# A minibinder against a RelE/StbE family addiction module toxin

The binder covers a surface of this bacterial RelE/StbE family toxin that centres on the exposed edge of a beta strand. Helices beside the strand provide a hydrophobic patch with charged residues around its rim. A second patch lies where other strands meet the C-terminal helix.

Target sequence: MIWAVEFLPEAEDDFSRLDGSRQRLIAKAIEKARKNPLPSTEGGYGKPLGNHSVSALAELLKIKLKQQGLRIVYRLQRTDTRMLIIVIGVRTDGEVYKETQRRIDRHK

Starting design, a minibinder of 74 residues: MIKRSELVLPGFRLEVSEHRAEGLRYPIYRVRVTDDKGRVRIFTFLFPEDVERLFRYYERHVENGEPLRSIALR

Co-folded model of the target and the binder:
């Protein structure tokens, strides 16, 4: 099963600011993850964002590209079989979590 | 790669714009959906099959009365 991938407008901006080699790596990582974006506890590629149980309940997950220091944060939307990409960038887990929360609140 | 760049339905117009980025095999796809009250919704995809999935979603809504489910952040 291949999941749909949609970008939040701010995540599109994040992606566009990356150089072409990083864009290619991000696109390949998303293409791989969309085959099984479930949490790793369910056998998927997604890791819960941060150390807080609230982010697990909100289904906020990340993919980390360790070599590049890049993180992709997405929300898993099971009823629509969709990954919603929220943040892309070079940030610590704490910074990424705060930015993710700000973007979610902005779109309520 | 996309099958259609525009879809006109009763009550909705869907228009695709493509944004080429260096290093990608495909452009970034932005779909502008305008309803008959002039409200606009923008969807952004990396993959052309997701654009077609969105088009078919609106077609089913119009043809069969299927409710539009949220495919945005909520």
């Amino acid at each position: 099963m291949i999941w749909a991938v949609e970008f939040l407008p701010e995540a599109e901006d994040d992606f566009s600011r990356l150089d072409g080699s990083r864009q290619r790596l991000i696109a390949k990582a998303i293409e791989k993850a969309r085959k099984n974006p479930l949490p790793s506890t369910e056998g998927g590629y997604g890791k819960p964002l941060g150390n807080h149980s609230v982010s697990a309940l909100a289904e906020l997950l990340k993919i980390k590209l360790k070599q590049q220091g890049l993180r992709i944060v997405y929300r898993l939307q099971r009823t629509d079989t969709r990954m919603l990409i929220i943040v892309i960038g070079v940030r610590t887990d704490g910074e990424v979590y705060k930015e993710t929360q700000r973007r979610i609140d902005r779109h309520k | 790669m996309i099958k259609r760049s525009e879809l006109v339905l009763p009550g909705f117009r869907l228009e695709v714009s493509e944004h080429r980025a260096e290093g990608l095999r495909y452009p970034i796809y932005r779909v502008r959906v305008t309803d008959d009250k002039g409200r606009v919704r923008i969807f952004t995809f990396l993959f052309p099959e997701d654009v077609e999935r969105l088009f078919r979603y609106y077609e089913r809504h119009v043809e069969n009365g299927e409710p539009l489910r949220s495919i945005a952040l909520r």

All structures and outcomes described here are computed, and none has been measured in an experiment.

In the starting design, the binder's fourth strand pairs with the target backbone at F7. The loop after that strand lays L46 and F47 on the hydrophobic patch, the binder's helix faces target A4 and R34, and its tail places L73 in the second patch. Each variant is made from the incumbent, the best design so far, and compared with it. Edits are carried forward only when their variant becomes the new incumbent. Residues belong to the binder unless they are marked as the target's.

## The C-terminal tail

What R74->D is predicted to do to binding is leave it about as it is. R74, the last residue of the binder, makes a hydrogen bond through its backbone to target R75, whereas the aspartate has no lasting contact. Since both the loss of that bond and the reversal of charge are tolerated, the tip of the chain probably contributes little. The starting design remains the incumbent.

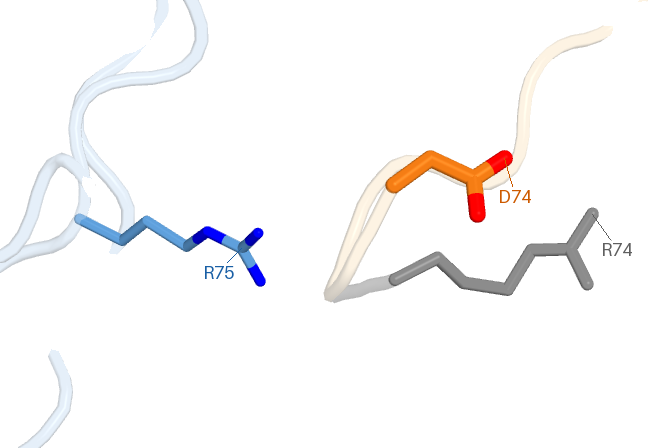
R74->D beside target R75, with the old side chain in gray, the new one in orange and target residues in blue. Each close-up shows one of several predicted models, with close polar atoms joined by dashes; the discussion ignores those that don't recur across predictions.

The R69->P variant is expected to bind far more strongly than the incumbent. R69 only grazes target D80, and proline is hardly closer to target D80 and R82. The larger changes are elsewhere: the backbone of S70 gains hydrogen bonds to those same two residues, R53 gains one to the backbone of target I2, and I71 leaves target R82. Proline restricts backbone rotation, so it may hold the loop in a shape that presents S70 to the target. This variant becomes the incumbent.

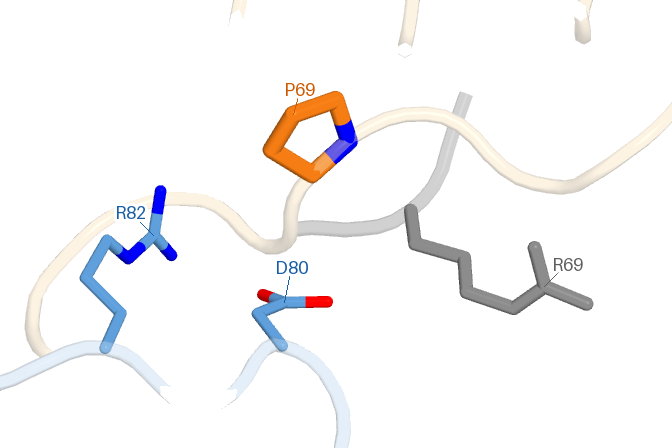
R69->P with target D80 and R82.

## The fourth strand and the start of the helix

With F45->D, predicted binding suffers badly. F45 sits on the fourth strand and lies against target E6. The aspartate variant cannot be placed on the target with confidence, so there are no new contacts to read. A plausible explanation is that the edit removes a broad packing surface while bringing a negative charge near a glutamate.

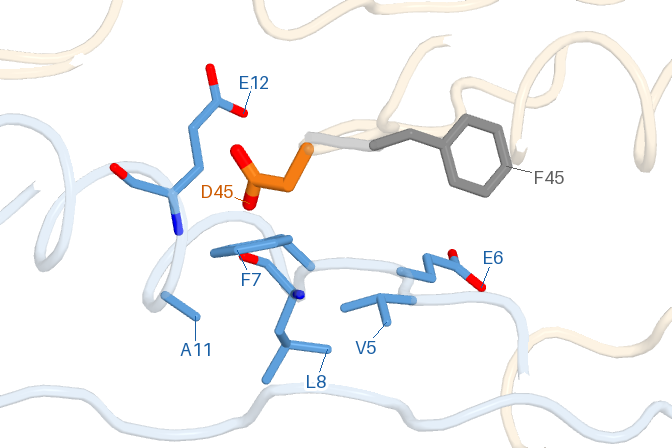
F45->D laid onto the incumbent's pose, with target V5, E6, F7, L8, A11 and E12.

The predicted effect of T44->I + L46->F is to weaken binding greatly. In the incumbent, T44 pairs its backbone with target F7, rests against target F7 and E12, and hydrogen bonds to that glutamate. L46 fits among target F7, F15 and A27. The variant yields no reliable bound structure. Isoleucine lacks the threonine hydroxyl and phenylalanine may crowd the leucine's site, but the two effects cannot be separated.

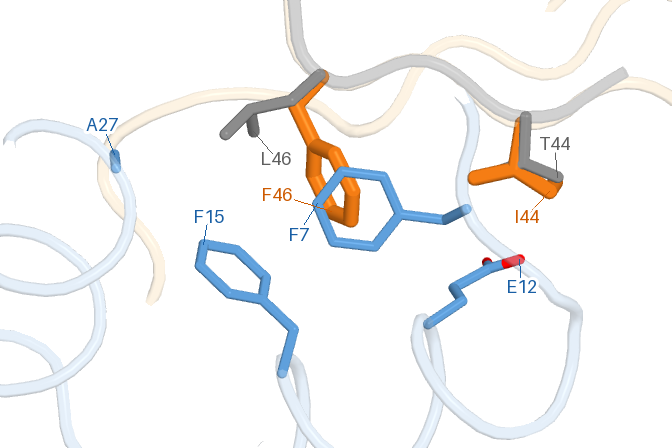
T44->I + L46->F laid onto the incumbent's pose, with target F7, E12, F15 and A27.

The E49->W variant is predicted to show much weaker binding than the incumbent. E49, near the start of the helix, forms a salt bridge with target R34. Tryptophan still reaches that arginine and lies against it, but offers no countercharge. In this setting, a large aromatic surface appears to be a poor substitute for an acid.

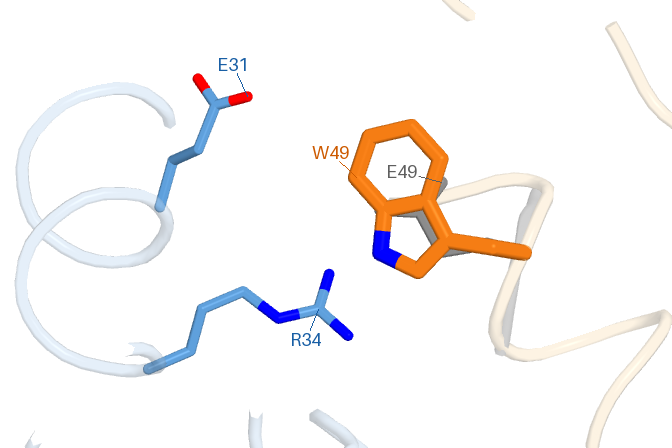
E49->W with target E31 and R34.

In the case of F45->N, modelled binding falls sharply. The ring that lay against target E6 is gone, and again no dependable placement emerges. Asparagine is neutral and about the size of aspartate, so charge repulsion cannot account for both results. The loss of a large nonpolar side chain is the likelier common cause.

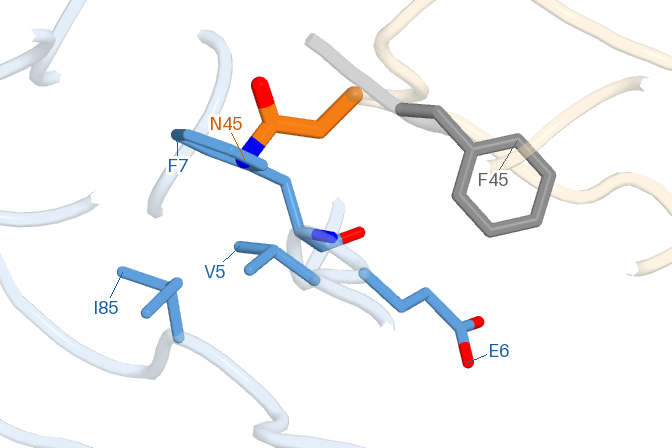
F45->N laid onto the incumbent's pose, with target V5, E6, F7 and I85.

What T44->R does to predicted binding is strengthen it. Arginine keeps the backbone pairing with target F7 and the packing against target F7 and E12. It also reaches target P9 and replaces the hydrogen bond to target E12 with a salt bridge, while farther away L24 settles against target Q23. Arginine seems to suit this site because its aliphatic stem can cover nonpolar surface as its charged tip meets the glutamate. The new incumbent carries P69 and R44.

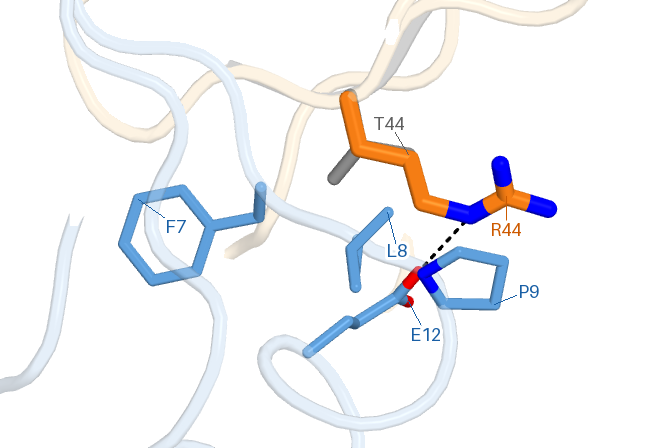
T44->R with target F7, L8, P9 and E12.

## The helix and the contacts on either side

The F45->I + R53->M variant is expected to bind more weakly than the incumbent. Isoleucine gives up the packing against target E6 and only brushes target V5. In the helix, R53 hydrogen bonds to the backbone of target I2 and rests on target A4, though it sits near the like charge of target R34. Methionine keeps just a faint touch on target A4. Other contacts shift too: F43 moves onto target E6, G23 bonds to target Q23, and L24 takes over from Y26 on target F15. Both edited positions lose contact, so either could be responsible.

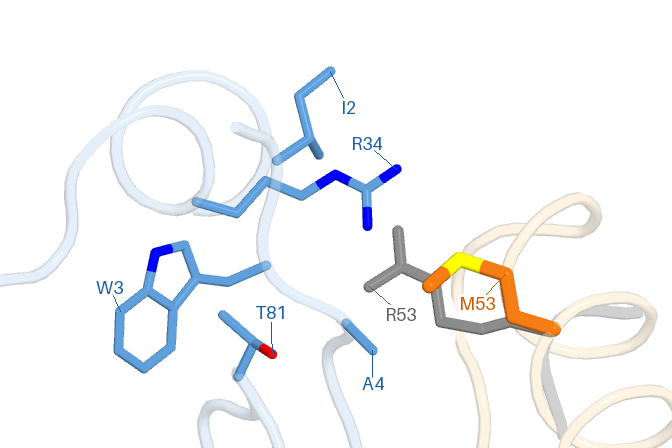
R53->M with target I2, W3, A4, R34 and T81.

With R25->V + Y57->Q, predicted binding improves. R25, in the loop before the third strand, places a positive charge close to target R24. Valine removes that charge, nestles against target G20 and R24, and bonds through its backbone to target Q23. The backbone of G23 also gains a bond to target Q23, and L24 shifts onto target F15. In the helix, Y57 bonds to the backbone of target D80, and glutamine keeps a hydrogen bond to that residue, while S70 loses one to target R82. Relief of repulsion is an attractive explanation, but neither edit is tested alone. Both join P69 and R44 in the new incumbent.

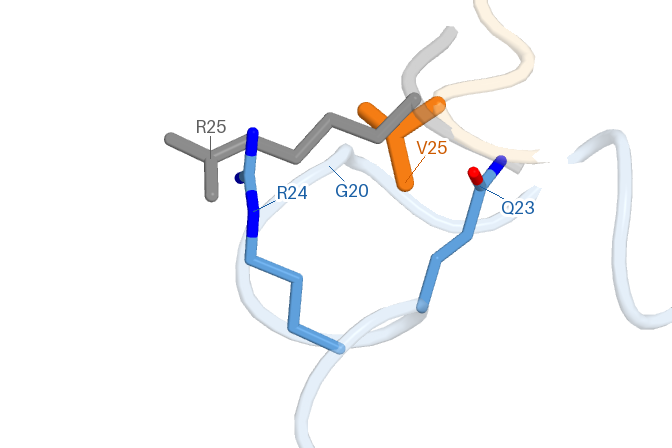
R25->V with target G20, Q23 and R24.

The computed effect of D50->T + L73->A is a large loss of binding. D50 makes a salt bridge with target R34 and a hydrogen bond to the backbone of target V5, and threonine retains only its packing on target A4. In the tail, L73 sits among target L8, L84, I86, I104 and H107, of which alanine reaches only the last. A polar anchor and a hydrophobic anchor are lost together, so the share of each is unknown.

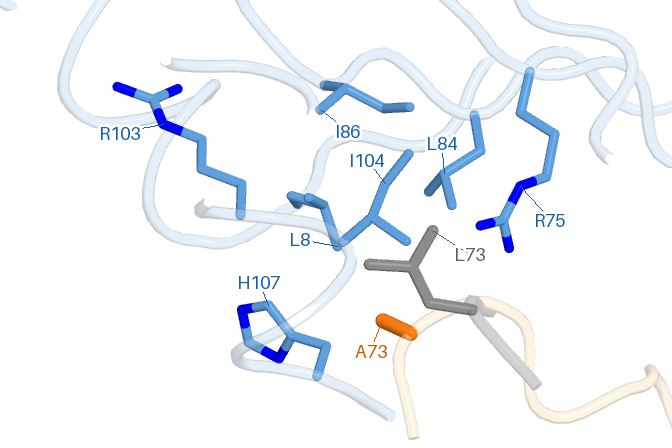
L73->A with target L8, R75, L84, I86, R103, I104 and H107.

The R53->F variant is predicted to bind about on par with the incumbent. Here R53 bonds to the backbones of target I2 and T81 and lies against target W3 and A4. Phenylalanine keeps only the contact with target A4, and Q57 switches its hydrogen bond from target D80 to target R82. The edit also removes a positive charge near target R34, which may offset the lost bonds. The incumbent keeps R53.

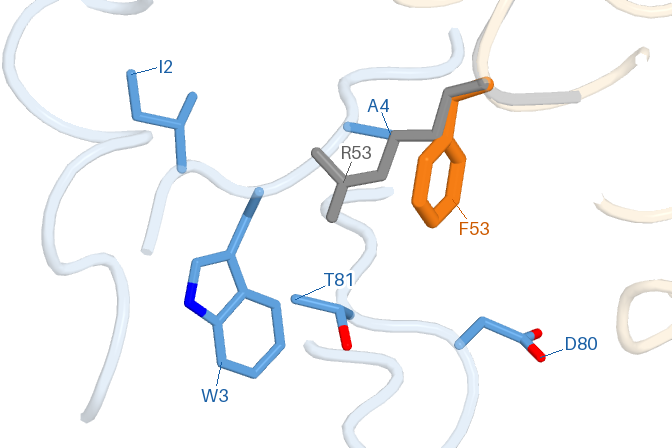
R53->F with target I2, W3, A4, D80 and T81.

## The strand pairing and its flanking loops

For F45->L, predicted binding suffers. In the current incumbent, F45 spans target V5 and E6, whereas leucine covers only the glutamate. The bond from G23 to target Q23 also disappears. Leucine is hydrophobic too, so this single edit suggests that the size or flat shape of the ring matters as well.

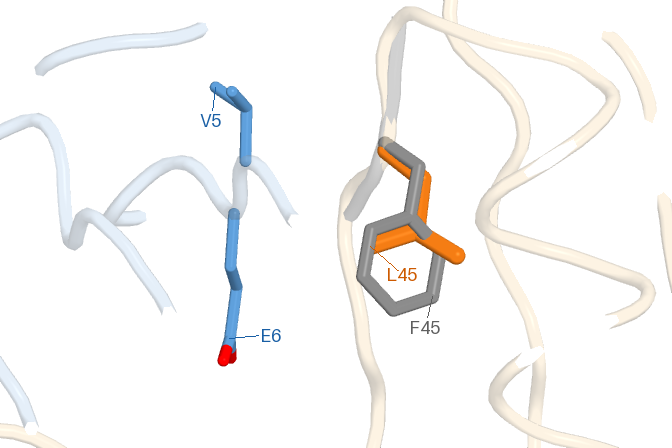
F45->L with target V5 and E6.

What I42->R + R53->M does to modelled binding is leave it essentially unchanged. Position 42, on the fourth strand, scarcely reaches target E6 with either side chain. Methionine at 53 rests on target A4 and loses the arginine's hydrogen bonds, much as phenylalanine does. Contacts from F47 to target R34 and from Q57 to target D80 also lapse. This tolerance hints that F45->I was the costly partner of R53->M earlier, although the incumbent has changed since then. Neither edit is kept.

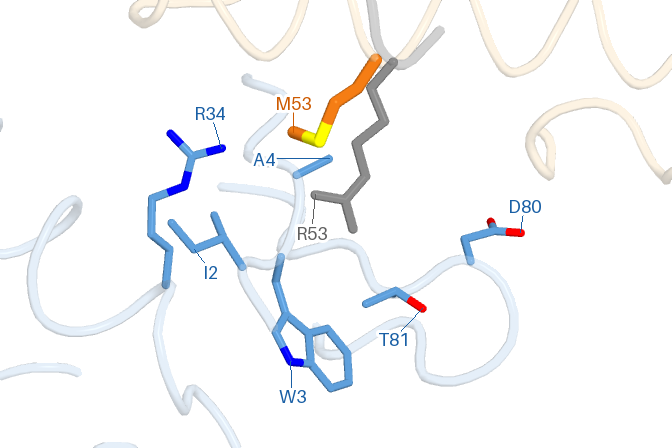
R53->M with target I2, W3, A4, R34, D80 and T81.

The F45->Q + A72->S variant is expected to show weaker binding than the incumbent. Glutamine makes only glancing contact with target V5, where the ring covered both target V5 and E6. In the tail, serine trades the alanine's packing on target L84 for a backbone hydrogen bond to target R75. The outcome agrees with the other replacements of F45, but A72->S may also contribute.

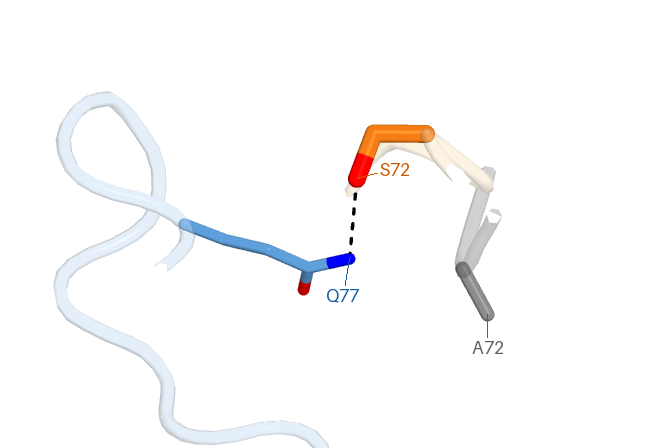
A72->S near target Q77, with the incumbent laid onto the variant's pose.

With L24->R + R44->L, computed binding declines. L24 lies against target F15 and S16, while arginine there bonds to the backbones of target S16 and L18 and leans on target Q23. Leucine at 44 preserves the strand pairing and the packing on target F7, P9 and E12, but cannot form a salt bridge. R30 loses its own bridge to target E12 as well. Leaving that glutamate without either partner is a likely cost, though the change at 24 cannot be excluded.

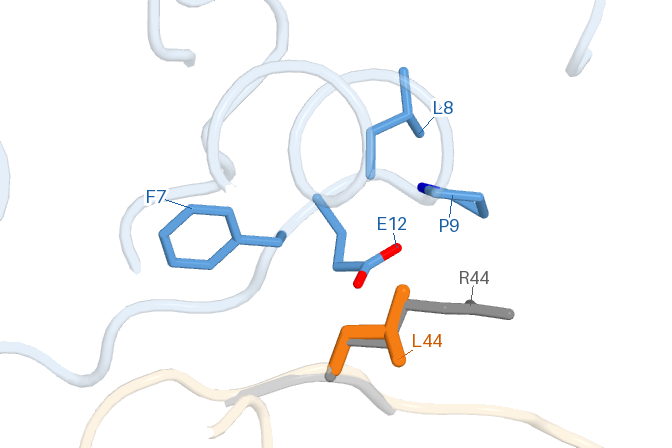
R44->L with target F7, L8, P9 and E12.

The predicted effect of L46->M + F47->E is to weaken binding. Methionine stays on target F7 and F15 but no longer meets target A27. F47 fills a site formed by target V5, I30, E31 and R34, and glutamate abandons that packing while placing its charge near target E31. Poorer coverage of the patch and repulsion at its rim could both contribute.

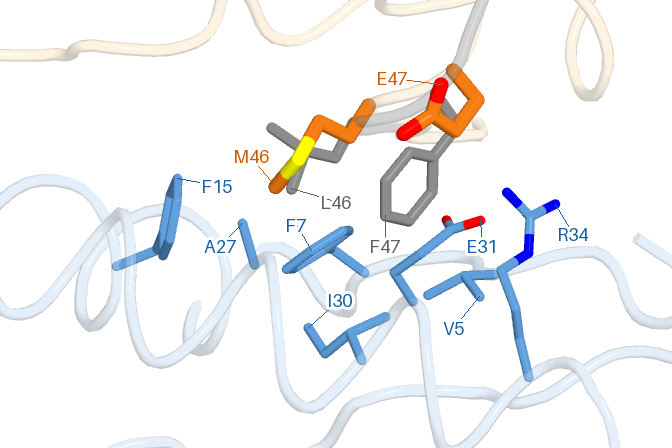
L46->M + F47->E with target V5, F7, F15, A27, I30, E31 and R34.

The F47->I variant is expected to bind about as well as the incumbent. Isoleucine keeps contact with target V5 and R34 but not with target I30 and E31, so a smaller hydrophobic side chain appears sufficient. E49 also loses its salt bridge with target R34 at no evident net cost. The loss of that bridge therefore may not fully explain the large penalty for E49->W, and the contacts offer no further reason. The incumbent keeps F47.

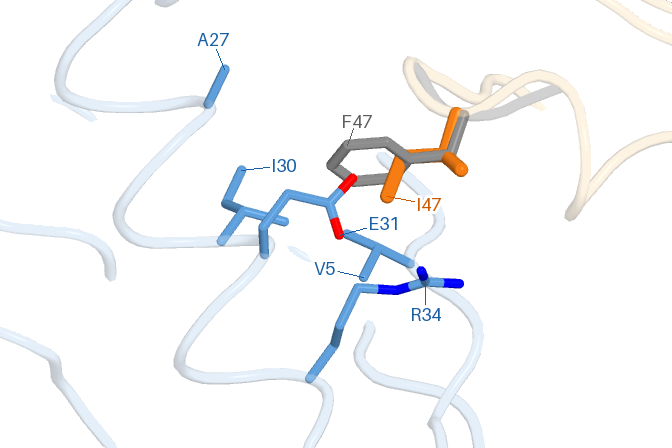
F47->I with target V5, A27, I30, E31 and R34.

In the case of V25->M + R30->Q, predicted binding suffers. Methionine only skims target Q23 and R24, losing the valine's close packing and its backbone hydrogen bond. On the third strand, glutamine reduces the salt bridge between R30 and target E12 to a hydrogen bond. Q57 also lets go of target D80. Each edit gives up a plausible source of affinity, and the pair does not reveal which matters more.

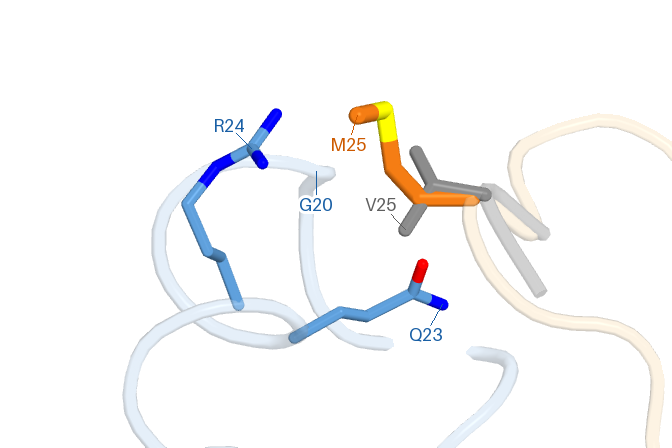
V25->M with target G20, Q23 and R24.

What R44->M is predicted to do to binding is weaken it greatly. Methionine keeps the backbone bond to target F7 and still touches target P9 and E12, but loses the salt bridge and the packing against target F7. Elsewhere, F45 slips off target V5 and G23 loses its bond to target Q23. Since methionine is also long and flexible, the result points to the charged end of arginine as an important part of its fit.

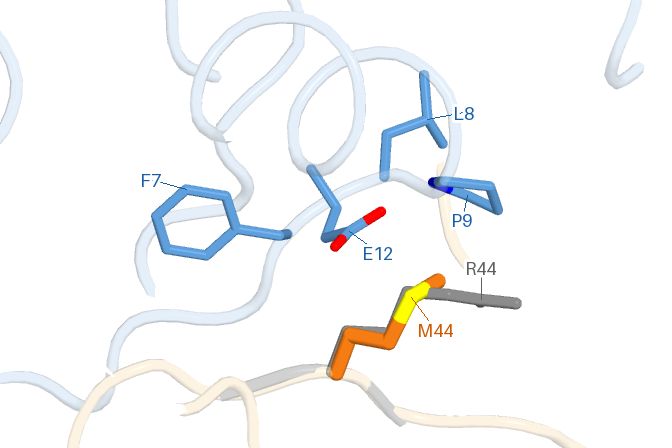
R44->M with target F7, L8, P9 and E12.

## The interface as a whole

The best design overall carries R25->V + T44->R + Y57->Q + R69->P. It is predicted to bind far better than the starting design, and its interface is modelled with confidence.

Final sequence: MIKRSELVLPGFRLEVSEHRAEGLVYPIYRVRVTDDKGRVRIFRFLFPEDVERLFRQYERHVENGEPLPSIALR

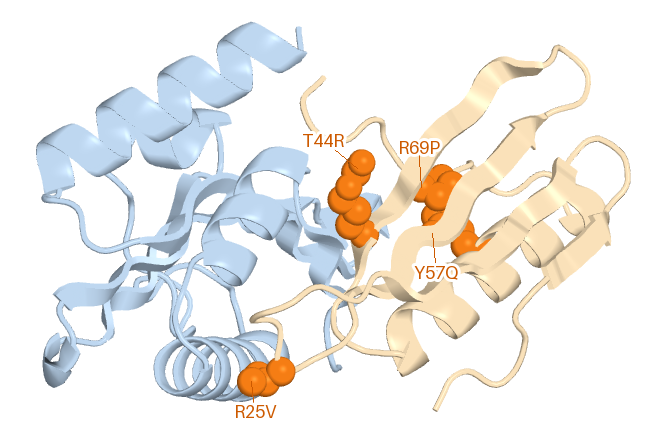
The whole final complex, with the target in pale blue, the binder in pale orange and the side chains that differ from the start as orange spheres.

The predictions favor a binder that pairs its fourth strand with target F7 and supports that pairing with well-matched side chains. Position 44 does best with arginine, which joins R30 in bridging to target E12. Position 45 does best with phenylalanine across target V5 and E6: every variant that replaces it ranks lower, most severely those with aspartate or asparagine. On the neighbouring hydrophobic patch, the favored residues are leucine at 46, tested only in paired edits, and either phenylalanine or isoleucine at 47.

Around this core, the predictions favor acids at 49 and 50 facing target R34, proline at 69 ahead of the S70 backbone contacts, and leucine at 73 in the second patch. They also favor leucine at 24 and a compact, uncharged valine at 25, together with glutamine at 57. The evidence for positions 24, 25, 30, 50, 57 and 73 comes from paired edits and is less certain. Positions 42, 53 and 74 appear more permissive. The changes to avoid are those that strip target E12 of its positive partners, shrink the side chains at 45 or 73, put tryptophan in place of the acid at 49, or set a like charge beside target R24 or E31.